Mutating a nanobody against a bacterial SET domain protein

The target is a bacterial SET domain-containing protein, or possibly one domain of it. The site considered here spans helices, strands and loops, and mixes aromatic side chains with charged ones, mostly acidic.

Target sequence: MIDIASMVNTQHKFKIRRSAPGMGLGLFAVAPIRKGEFVIEYTGELISNEEADKRRHTKYLFEVDDHTTIDGAARSNAARYMNHFCKPNVEAEIEAGQINFYALRNIEAGEELGYDYGKEYIDEFIKPHGCKCPKHARKQA

Starting binder, a 114-residue nanobody: QVQLVETGGGLVQPGGSLRLSCTASGFTSRDSVETWYRQAPGKQRELVAVINRRLRLTNYTDSVRGRFTISRDNTKNMVYLQMNSLKPEDTAVYYCNVNRSESWGQGTQVTVSS

In silico complex, binder last:
């Protein structure tokens, strides 16, 4: 297990460990996080959207606005390890050119963090193959 | 109101390639998800490929994985589908969509025949 909390500019610590089967690594809270609290910034190289379109094999692009994208491929960007959740517990906000994640609800210690990659994306792809996120990996209670 | 225009279809031999283009007007959002669907005669419209605009993440239905590539050009606000190693079963009208809107373009016909 890699502890990369010391590598990010955040007031919280995180652990990177194996997520649910088929999802690879995930980002996990070490201590509780309250609803509405700042969680983590998505950091990386600021590039033009034109340059982002040329980086066709990277998985860590995050568009900031109509002109710029952050390429979060560096390992110092712990936020890159967050997986997609159909029912997310964090949400991104763009603030002064920064991508800042905030808690949508109270988050317990040890809980995996995830955000919605796009409702329409999930609806179109998960139905044929089954969603692996916590909501769809176990039947909704 | 979203308008969708698909181009780039045509007749091609098995093993050939085509590149489809989609222009979406009247809608701009960093959170948009763009998709390609296809519909063969007498069959339901099926998902082919998807791209998340904000993250540029892609996914594909199993029958095209490894052969088709979806991509986006933000400066032209265009979505592409590069189709390689085409097979007769890829014959269909191809449609793009944004955020599962109820608006559909006329589609572009792809015919794979020897």
């Amino acid at each position: 297990m890699i502890d990369i909390a010391s590598m990010v500019n955040t007031q919280h610590k995180f652990k990177i460990r194996r997520s649910a089967p088929g999802m690879g690594l995930g980002l996990f809270a070490v201590a509780p996080i309250r609803k509405g609290e700042f969680v983590i910034e998505y950091t990386g190289e600021l590039i033009s959207n034109e340059e982002a379109d040329k980086r066709r094999h990277t998985k860590y692009l995050f568009e900031v606005d109509d002109h710029t994208t952050i390429d979060g491929a560096a390992r110092s960007n712990a936020a890159r390890y967050m997986n997609h959740f159909c029912k997310p517990n964090v949400e991104a906000e763009i603030e002064a050119g920064q991508i800042n994640f905030y808690a949508l609800r109270n988050i317990e210690a040890g809980e995996e963090l995830g955000y919605d990659y796009g409702k329409e994306y999930i609806d179109e792809f998960i139905k044929p193959h089954g969603c692996k996120c916590p909501k769809h990996a176990r039947k909704q209670a | 109101q979203v308008q969708l225009v698909e181009t780039g279809g045509g007749l091609v031999q098995p093993g050939g390639s085509l590149r489809l283009s989609c222009t979406a007007s009247g809608f701009t959002s960093r959170d948009s998800v763009e998709t390609w669907y296809r519909q063969a005669p007498g069959k339901q419209r099926e998902l082919v490929a998807v791209i998340n605009r904000r993250l540029r993440l892609t996914n594909y239905t199993d029958s095209v994985r490894g052969r088709f590539t979806i991509s986006r050009d933000n400066t032209k606000n265009m979505v592409y589908l590069q189709m390689n190693s085409l097979k007769p079963e890829d014959t269909a009208v191809y449609y793009c969509n944004v955020n599962r809107s109820e608006s559909w373009g006329q589609g572009t016909q792809v015919t794979v025949s020897s």

Every structure and outcome below is a model's prediction, and none comes from an experiment. Residues are numbered sequentially along each chain, without an antibody numbering scheme. All mutations are on the binder, and each variant is built from and compared with the current lead, meaning the best design so far.

1. L55F+R56W puts two aromatic rings into CDR2. The starting nanobody has no reliable pose, so none of its residues can be assigned contacts. The variant's predicted grip on the target is looser than before. It has no reliable pose either, which leaves the decline unexplained.

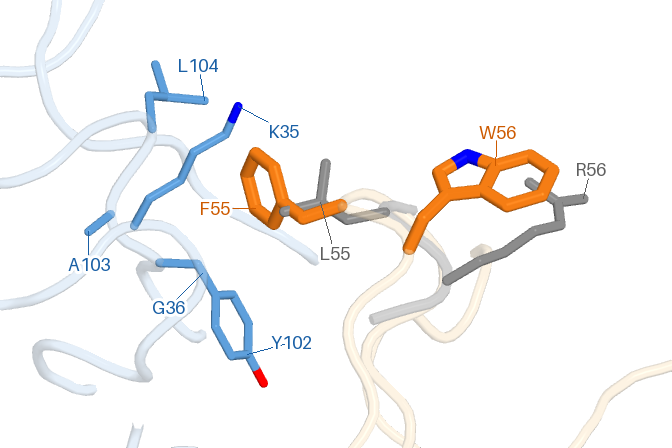
L55F+R56W near target Lys35, Tyr102 and Leu104, with the old binder overlaid on the new pose, old side chains gray, new ones orange and target residues blue. Here and below, any dashes link polar atoms that lie close in one sampled model; the discussion ignores those that don't recur across predictions.

2. R53H+R54V+R100H replaces two arginines in CDR2 and one in CDR3. Predicted affinity decreases relative to the current lead. Shedding positive charge might be unhelpful against an acidic surface, but there is no dependable pose to support that.

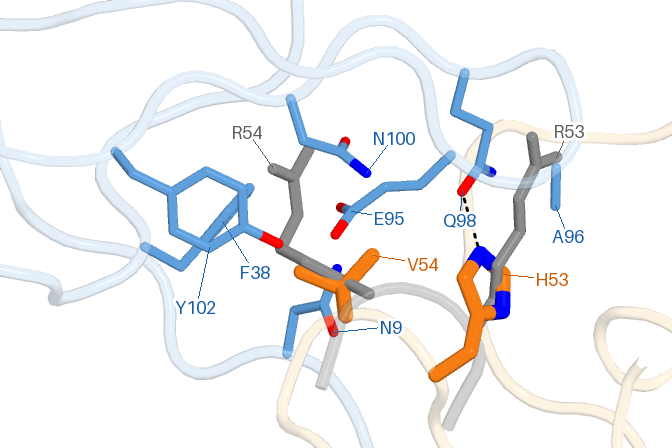
R53H+R54V near target Phe38, Glu95 and Tyr102, with the old binder overlaid on the new pose.

3. R53Y+L55V+R100H exchanges two arginines for rings and shortens binder Leu55. For this variant, the computed affinity declines. Its placement remains uncertain, so no contact accounts for the result.

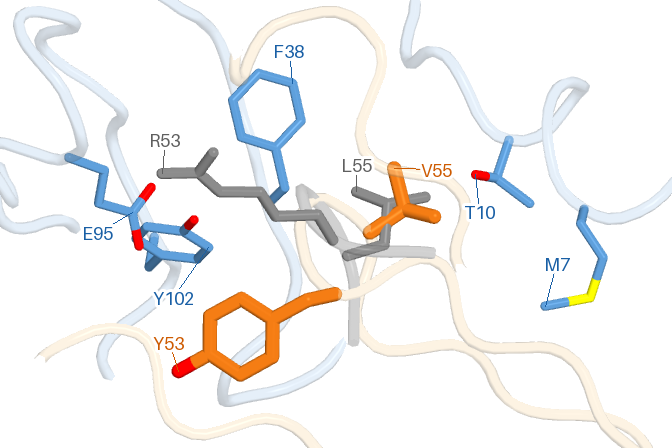
R53Y+L55V near target Met7, Phe38 and Tyr102, with the old binder overlaid on the new pose.

4. L57A+R100N trims a CDR2 leucine and swaps a CDR3 arginine for a neutral amide. With these mutations, the complex is expected to be less stable. Again the binder finds no clear position, and the cause stays open.

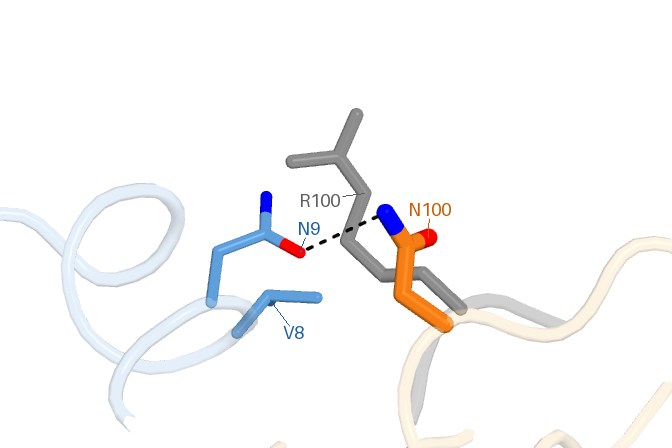
R100N near target Val8 and Asn9, with the old binder overlaid on the new pose.

5. V33I+R53G enlarges a CDR1 valine and removes a CDR2 side chain. Incorporating the pair is predicted to reduce affinity. There is no trustworthy interface to interpret, and the starting sequence is still the current lead.

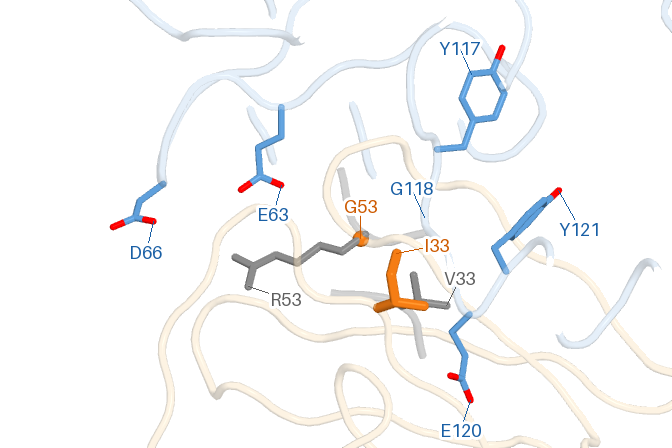
V33I+R53G with target Glu63, Asp66, Tyr117, Glu120 and Tyr121.

6. I51D+R56W+R100I adds an acid and a tryptophan to CDR2 and a hydrophobic residue to CDR3. Following these mutations, the modelled complex is far more stable, and this becomes the current lead. A defined pose appears, with binder Asp51 forming a salt bridge to target Arg56. Binder Trp56 lies against target Asn49, Ala52, Asp53, Arg56 and Leu61 and hydrogen-bonds to Thr69, while binder Ile100 only grazes target Glu120. The charge pair and the broad indole ring plausibly anchor CDR2 together. No mutation earns sole credit, and R56W was also present in variant 1.

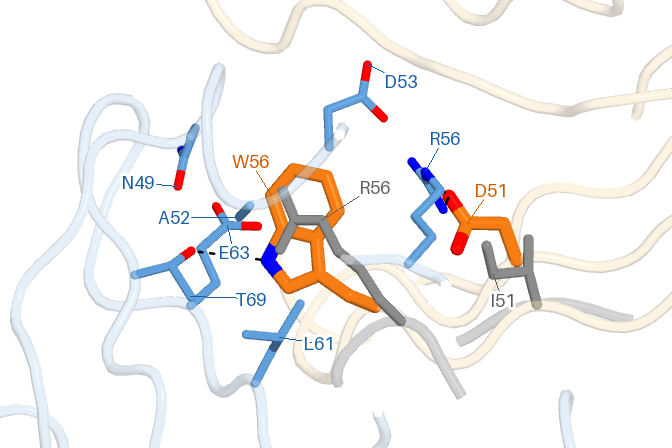
I51D+R56W with target Asn49, Ala52, Asp53, Arg56, Leu61 and Thr69.

7. N52F+R54P+L57S alters three CDR2 residues. Binder Asn52 hydrogen-bonds to the backbone of target Tyr117, and binder Leu57 rests on target Tyr117 and Tyr121. Binder Arg54 contacts target Phe62 and shares a backbone-to-backbone hydrogen bond with Glu63. The predicted grip is far looser, and the defined pose is lost. Proline could disrupt the backbone pairing, and serine offers little surface to the tyrosines, but these effects cannot be separated from that of N52F.

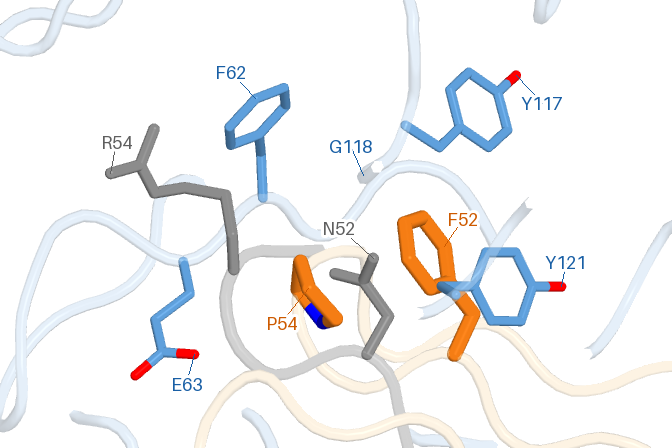
N52F+R54P with target Phe62, Glu63, Tyr117 and Tyr121.

8. L57M+N99R changes the same leucine along with binder Asn99, which just brushes target Glu120. Predicted affinity falls sharply relative to the current lead. The pose shifts: Met57 makes a backbone hydrogen bond to target Tyr121, and Arg99 finds no steady partner. Binder Arg30 loses its salt bridges to target Glu63 and Asp66, and binder Arg72 loses its bridge to Glu63. These losses elsewhere may explain much of the cost.

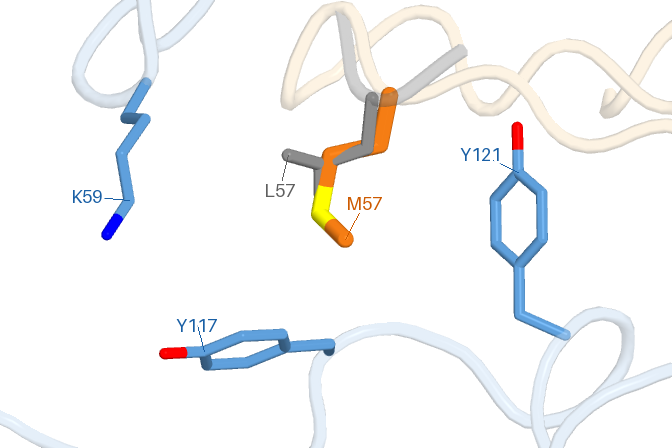
L57M with target Lys59, Tyr117 and Tyr121.

9. V33I+L57F enlarges binder Val33, which sits against target Glu120 and Tyr121, and binder Leu57, on target Tyr117 and Tyr121. The computed affinity declines steeply, and no reliable pose remains. Both old residues meet Tyr121, so crowding around that ring is one possible cause.

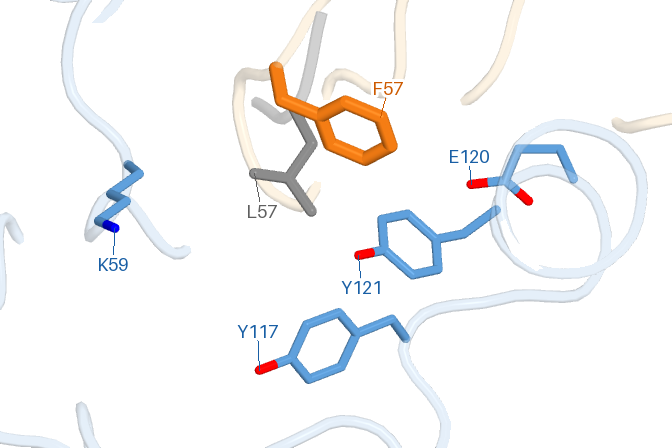
L57F with target Lys59, Tyr117, Glu120 and Tyr121.

10. N52G+L55F+N59H removes the hydrogen-bonding side chain of binder Asn52. It also changes Leu55, which contacts target Phe62 and Tyr117, and Asn59, which contacts target Phe125. The resulting complex is expected to be much less stable. The binder can no longer be placed with confidence. Glycine may loosen the loop, though there are no contacts to show which mutation is responsible.

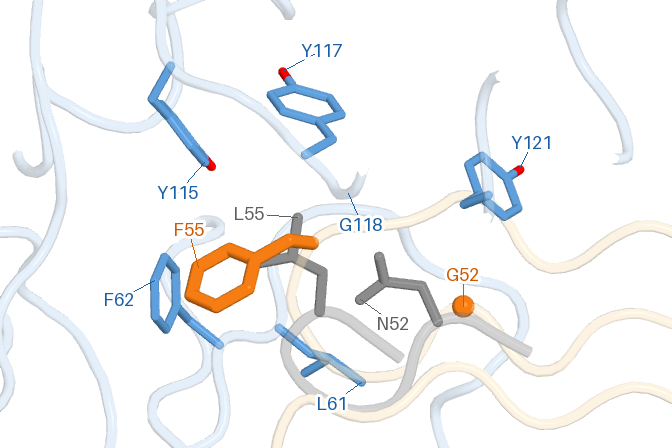
N52G+L55F overlaid on the earlier pose, with target Phe62, Tyr115, Tyr117 and Tyr121.

11. R53E+L57I reverses the charge of binder Arg53, in light contact with target Glu63, and moves the branch point of the leucine on the target tyrosines. Incorporating both is predicted to reduce affinity greatly. The pose becomes uncertain. Repulsion from Glu63 and a poorer fit for isoleucine are both reasonable guesses.

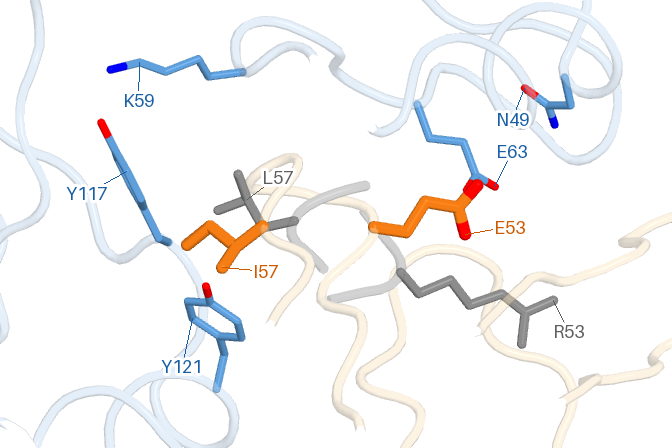
R53E+L57I overlaid on the earlier pose, with target Glu63, Tyr117 and Tyr121.

12. R53M+L57S makes the residue beside target Glu63 neutral, and the one on the tyrosines small and polar. The modelled complex is far less stable and has no settled pose. Every variant that changes binder Leu57 has fared worse, suggesting that its shape matters, although each also carries another mutation.

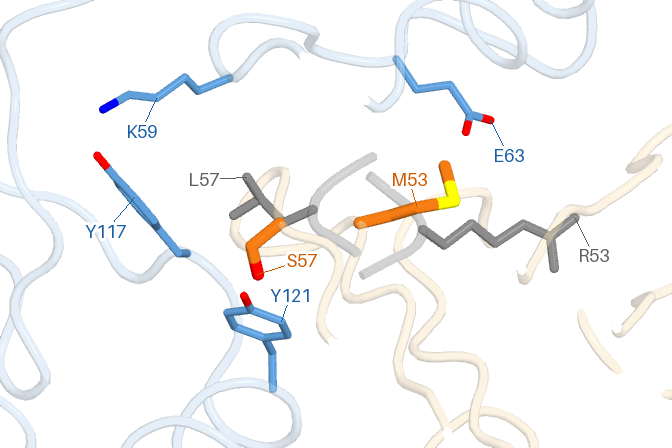
R53M+L57S overlaid on the earlier pose, with target Lys59, Glu63, Tyr117 and Tyr121.

13. N52I+T58S changes two hydrogen-bonding residues: binder Asn52, paired with the backbone of target Tyr117, and binder Thr58, paired with target Arg56. The predicted grip is tighter than before, and the variant becomes the current lead. Ile52 nestles against target Tyr117, Gly118 and Ile122, while Ser58 only skims target Arg56 and Ile122. Binder Thr61 also gains contact with target Phe125. The added packing seems to outweigh the lost hydrogen bonds, which can be worth little where water competes for them.

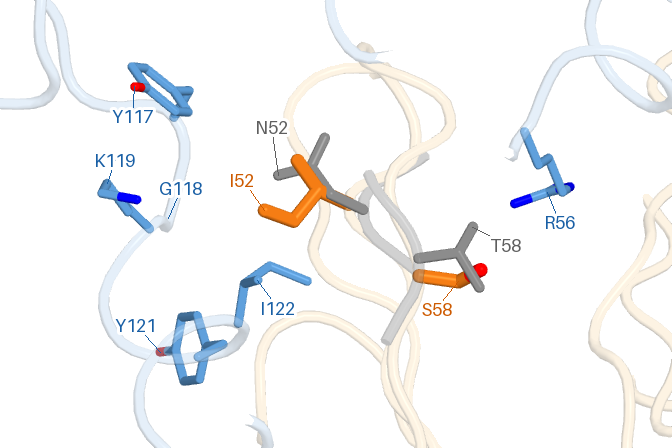
N52I+T58S with target Arg56, Tyr117, Gly118 and Ile122.

14. R54F+S58A replaces binder Arg54, which lies on target Phe62 and hydrogen-bonds to the Glu63 backbone, and the lightly engaged Ser58. Predicted affinity decreases relative to the current lead. Phe54 keeps the backbone pairing and contacts target Phe62, Tyr115 and Tyr117, while Ala58 grazes target Arg56. However, the arginine side chain's hydrogen bond is gone, as is the one from binder Asn74 to target Glu63. Extra aromatic contact apparently does not make up for them.

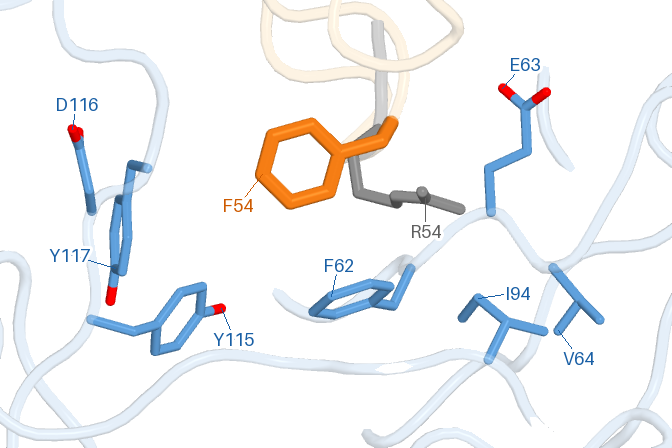
R54F with target Phe62, Glu63, Tyr115 and Tyr117.

15. R54Q+L55P changes that arginine again, plus binder Leu55, which rests on target Phe62 and Tyr117. The computed affinity declines heavily, leaving no dependable pose. Proline may distort the backbone right beside its pairing with target Glu63, though the loss of arginine could contribute too.

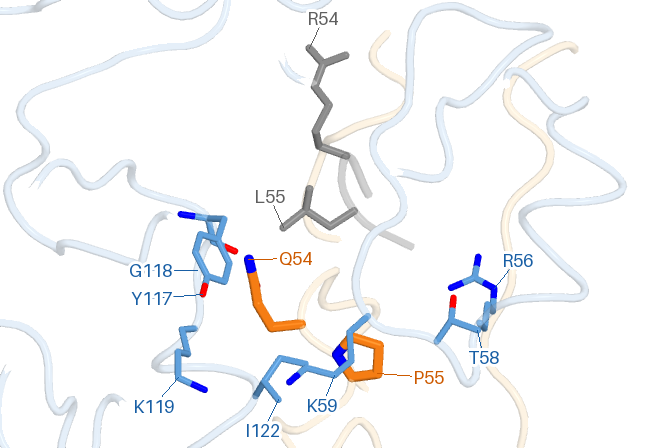
R54Q+L55P overlaid on the earlier pose, with target Arg56, Lys59, Tyr117 and Ile122.

16. V50H+L55V puts a polar ring in place of binder Val50, which touches target Tyr121 and Phe125, and shortens the leucine on target Phe62 and Tyr117. With both mutations, the complex is expected to be far less stable. No clear placement survives, perhaps because hydrophobic contact with these target rings suffers.

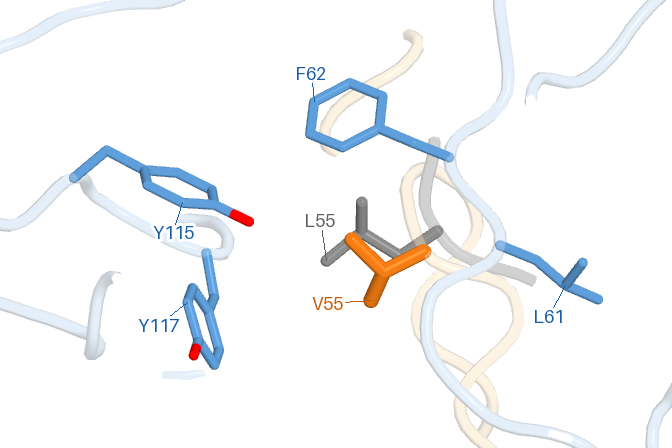
L55V with target Leu61, Phe62, Tyr115 and Tyr117.

17. V33F+W56R enlarges binder Val33, now against target Tyr121, and restores arginine where Trp56 covers the target patch around Ala52 and Leu61. Incorporating them is predicted to cut affinity sharply. Phe33 contacts target Glu120 instead. The binder's new Arg56 keeps much of the packing and the hydrogen bond to target Thr69, and adds salt bridges to target Asp53 and Glu63. It also loses target Asn49 and sits near the target's own Arg56. That repulsion and the missing indole may outweigh the bridges, but Phe33 could share the blame.

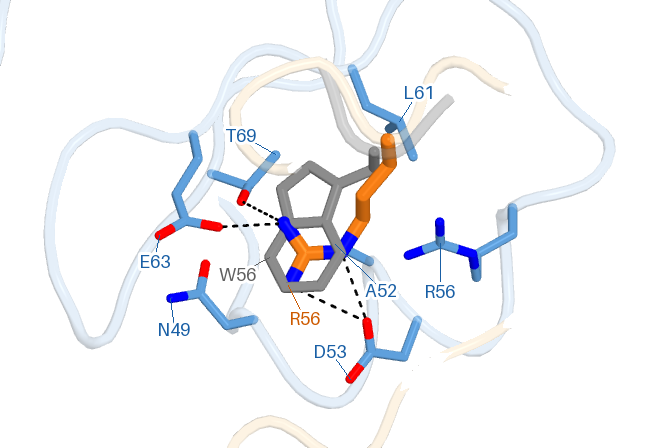
W56R with target Asp53, Arg56, Leu61, Glu63 and Thr69.

18. L55F+I100R changes binder Leu55, on target Phe62 and Tyr117, and binder Ile100, which now lies on target Tyr121. Following these mutations, the modelled complex is more stable, and this becomes the current lead. Phe55 reaches target Phe62, Tyr117 and Tyr121, while Arg100 forms salt bridges with target Glu120 and Glu124. The pose shifts: binder Val33 and Ile52 leave target Tyr121 and Tyr117, respectively, for Glu120. Binder Val50 gains target Glu124, and binder Leu47 loses target Phe125. Aromatic packing and charge pairing may both help. L55F also appears in variants 1 and 10, so any benefit probably depends on its surroundings.

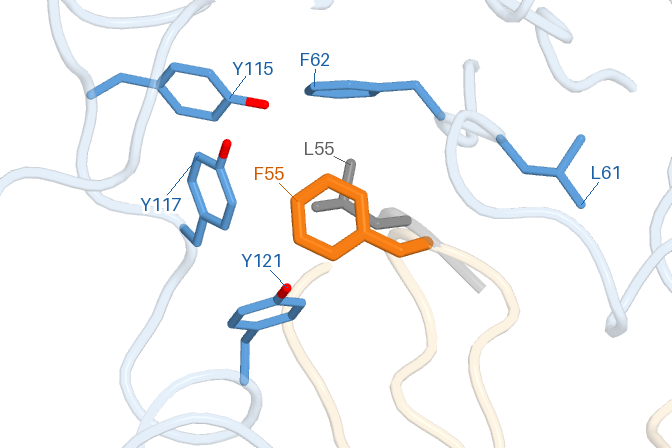
L55F with target Leu61, Phe62, Tyr115, Tyr117 and Tyr121.

The best design overall is variant 18, which carries I51D+N52I+L55F+R56W+T58S, with position 100 back to its original arginine. It is predicted to bind far better than the start, with moderate confidence in the interface.

Final sequence: QVQLVETGGGLVQPGGSLRLSCTASGFTSRDSVETWYRQAPGKQRELVAVDIRRFWLSNYTDSVRGRFTISRDNTKNMVYLQMNSLKPEDTAVYYCNVNRSESWGQGTQVTVSS

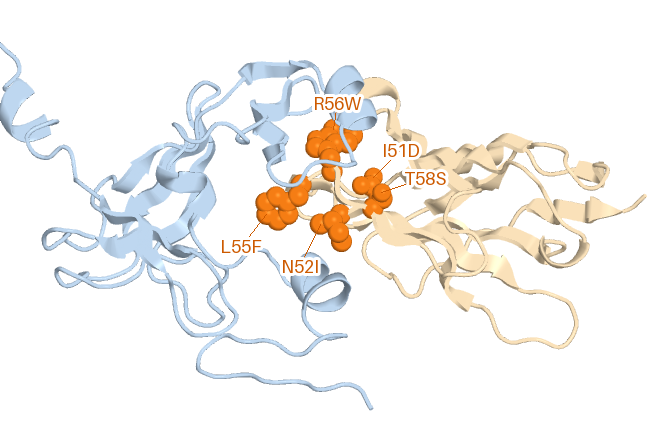
The whole final complex, with the target pale blue, the binder pale orange and side chains that differ from the start as orange spheres.

The predictions favor an interface carried by CDR2. On one side, they favor tryptophan at binder position 56, covering the target patch around Ala52 and Leu61, and an acid at 51 facing target Arg56. On the other, hydrophobic Ile52, Phe55 and Leu57 together cover the target's Phe62, Tyr117, Tyr121 and Phe125. Binder Arg54 suits the strand at target Phe62 and Glu63, offering both packing and hydrogen bonds.

Around that core, the target's acids favor basic or polar partners. Binder Arg30 pairs with target Asp66, binder Arg72 and Asn74 with Glu63, binder Asn59 with Glu124, and binder Arg100 with Glu120 and Glu124. Compact valines at 33 and 50 fit against those last two glutamates.

The predictions argue against proline at binder position 54 or 55, larger residues at 33 or 50, replacing Arg53 or Leu57, and arginine at 56. Every variant combines mutations, so these are inferred preferences rather than isolated effects.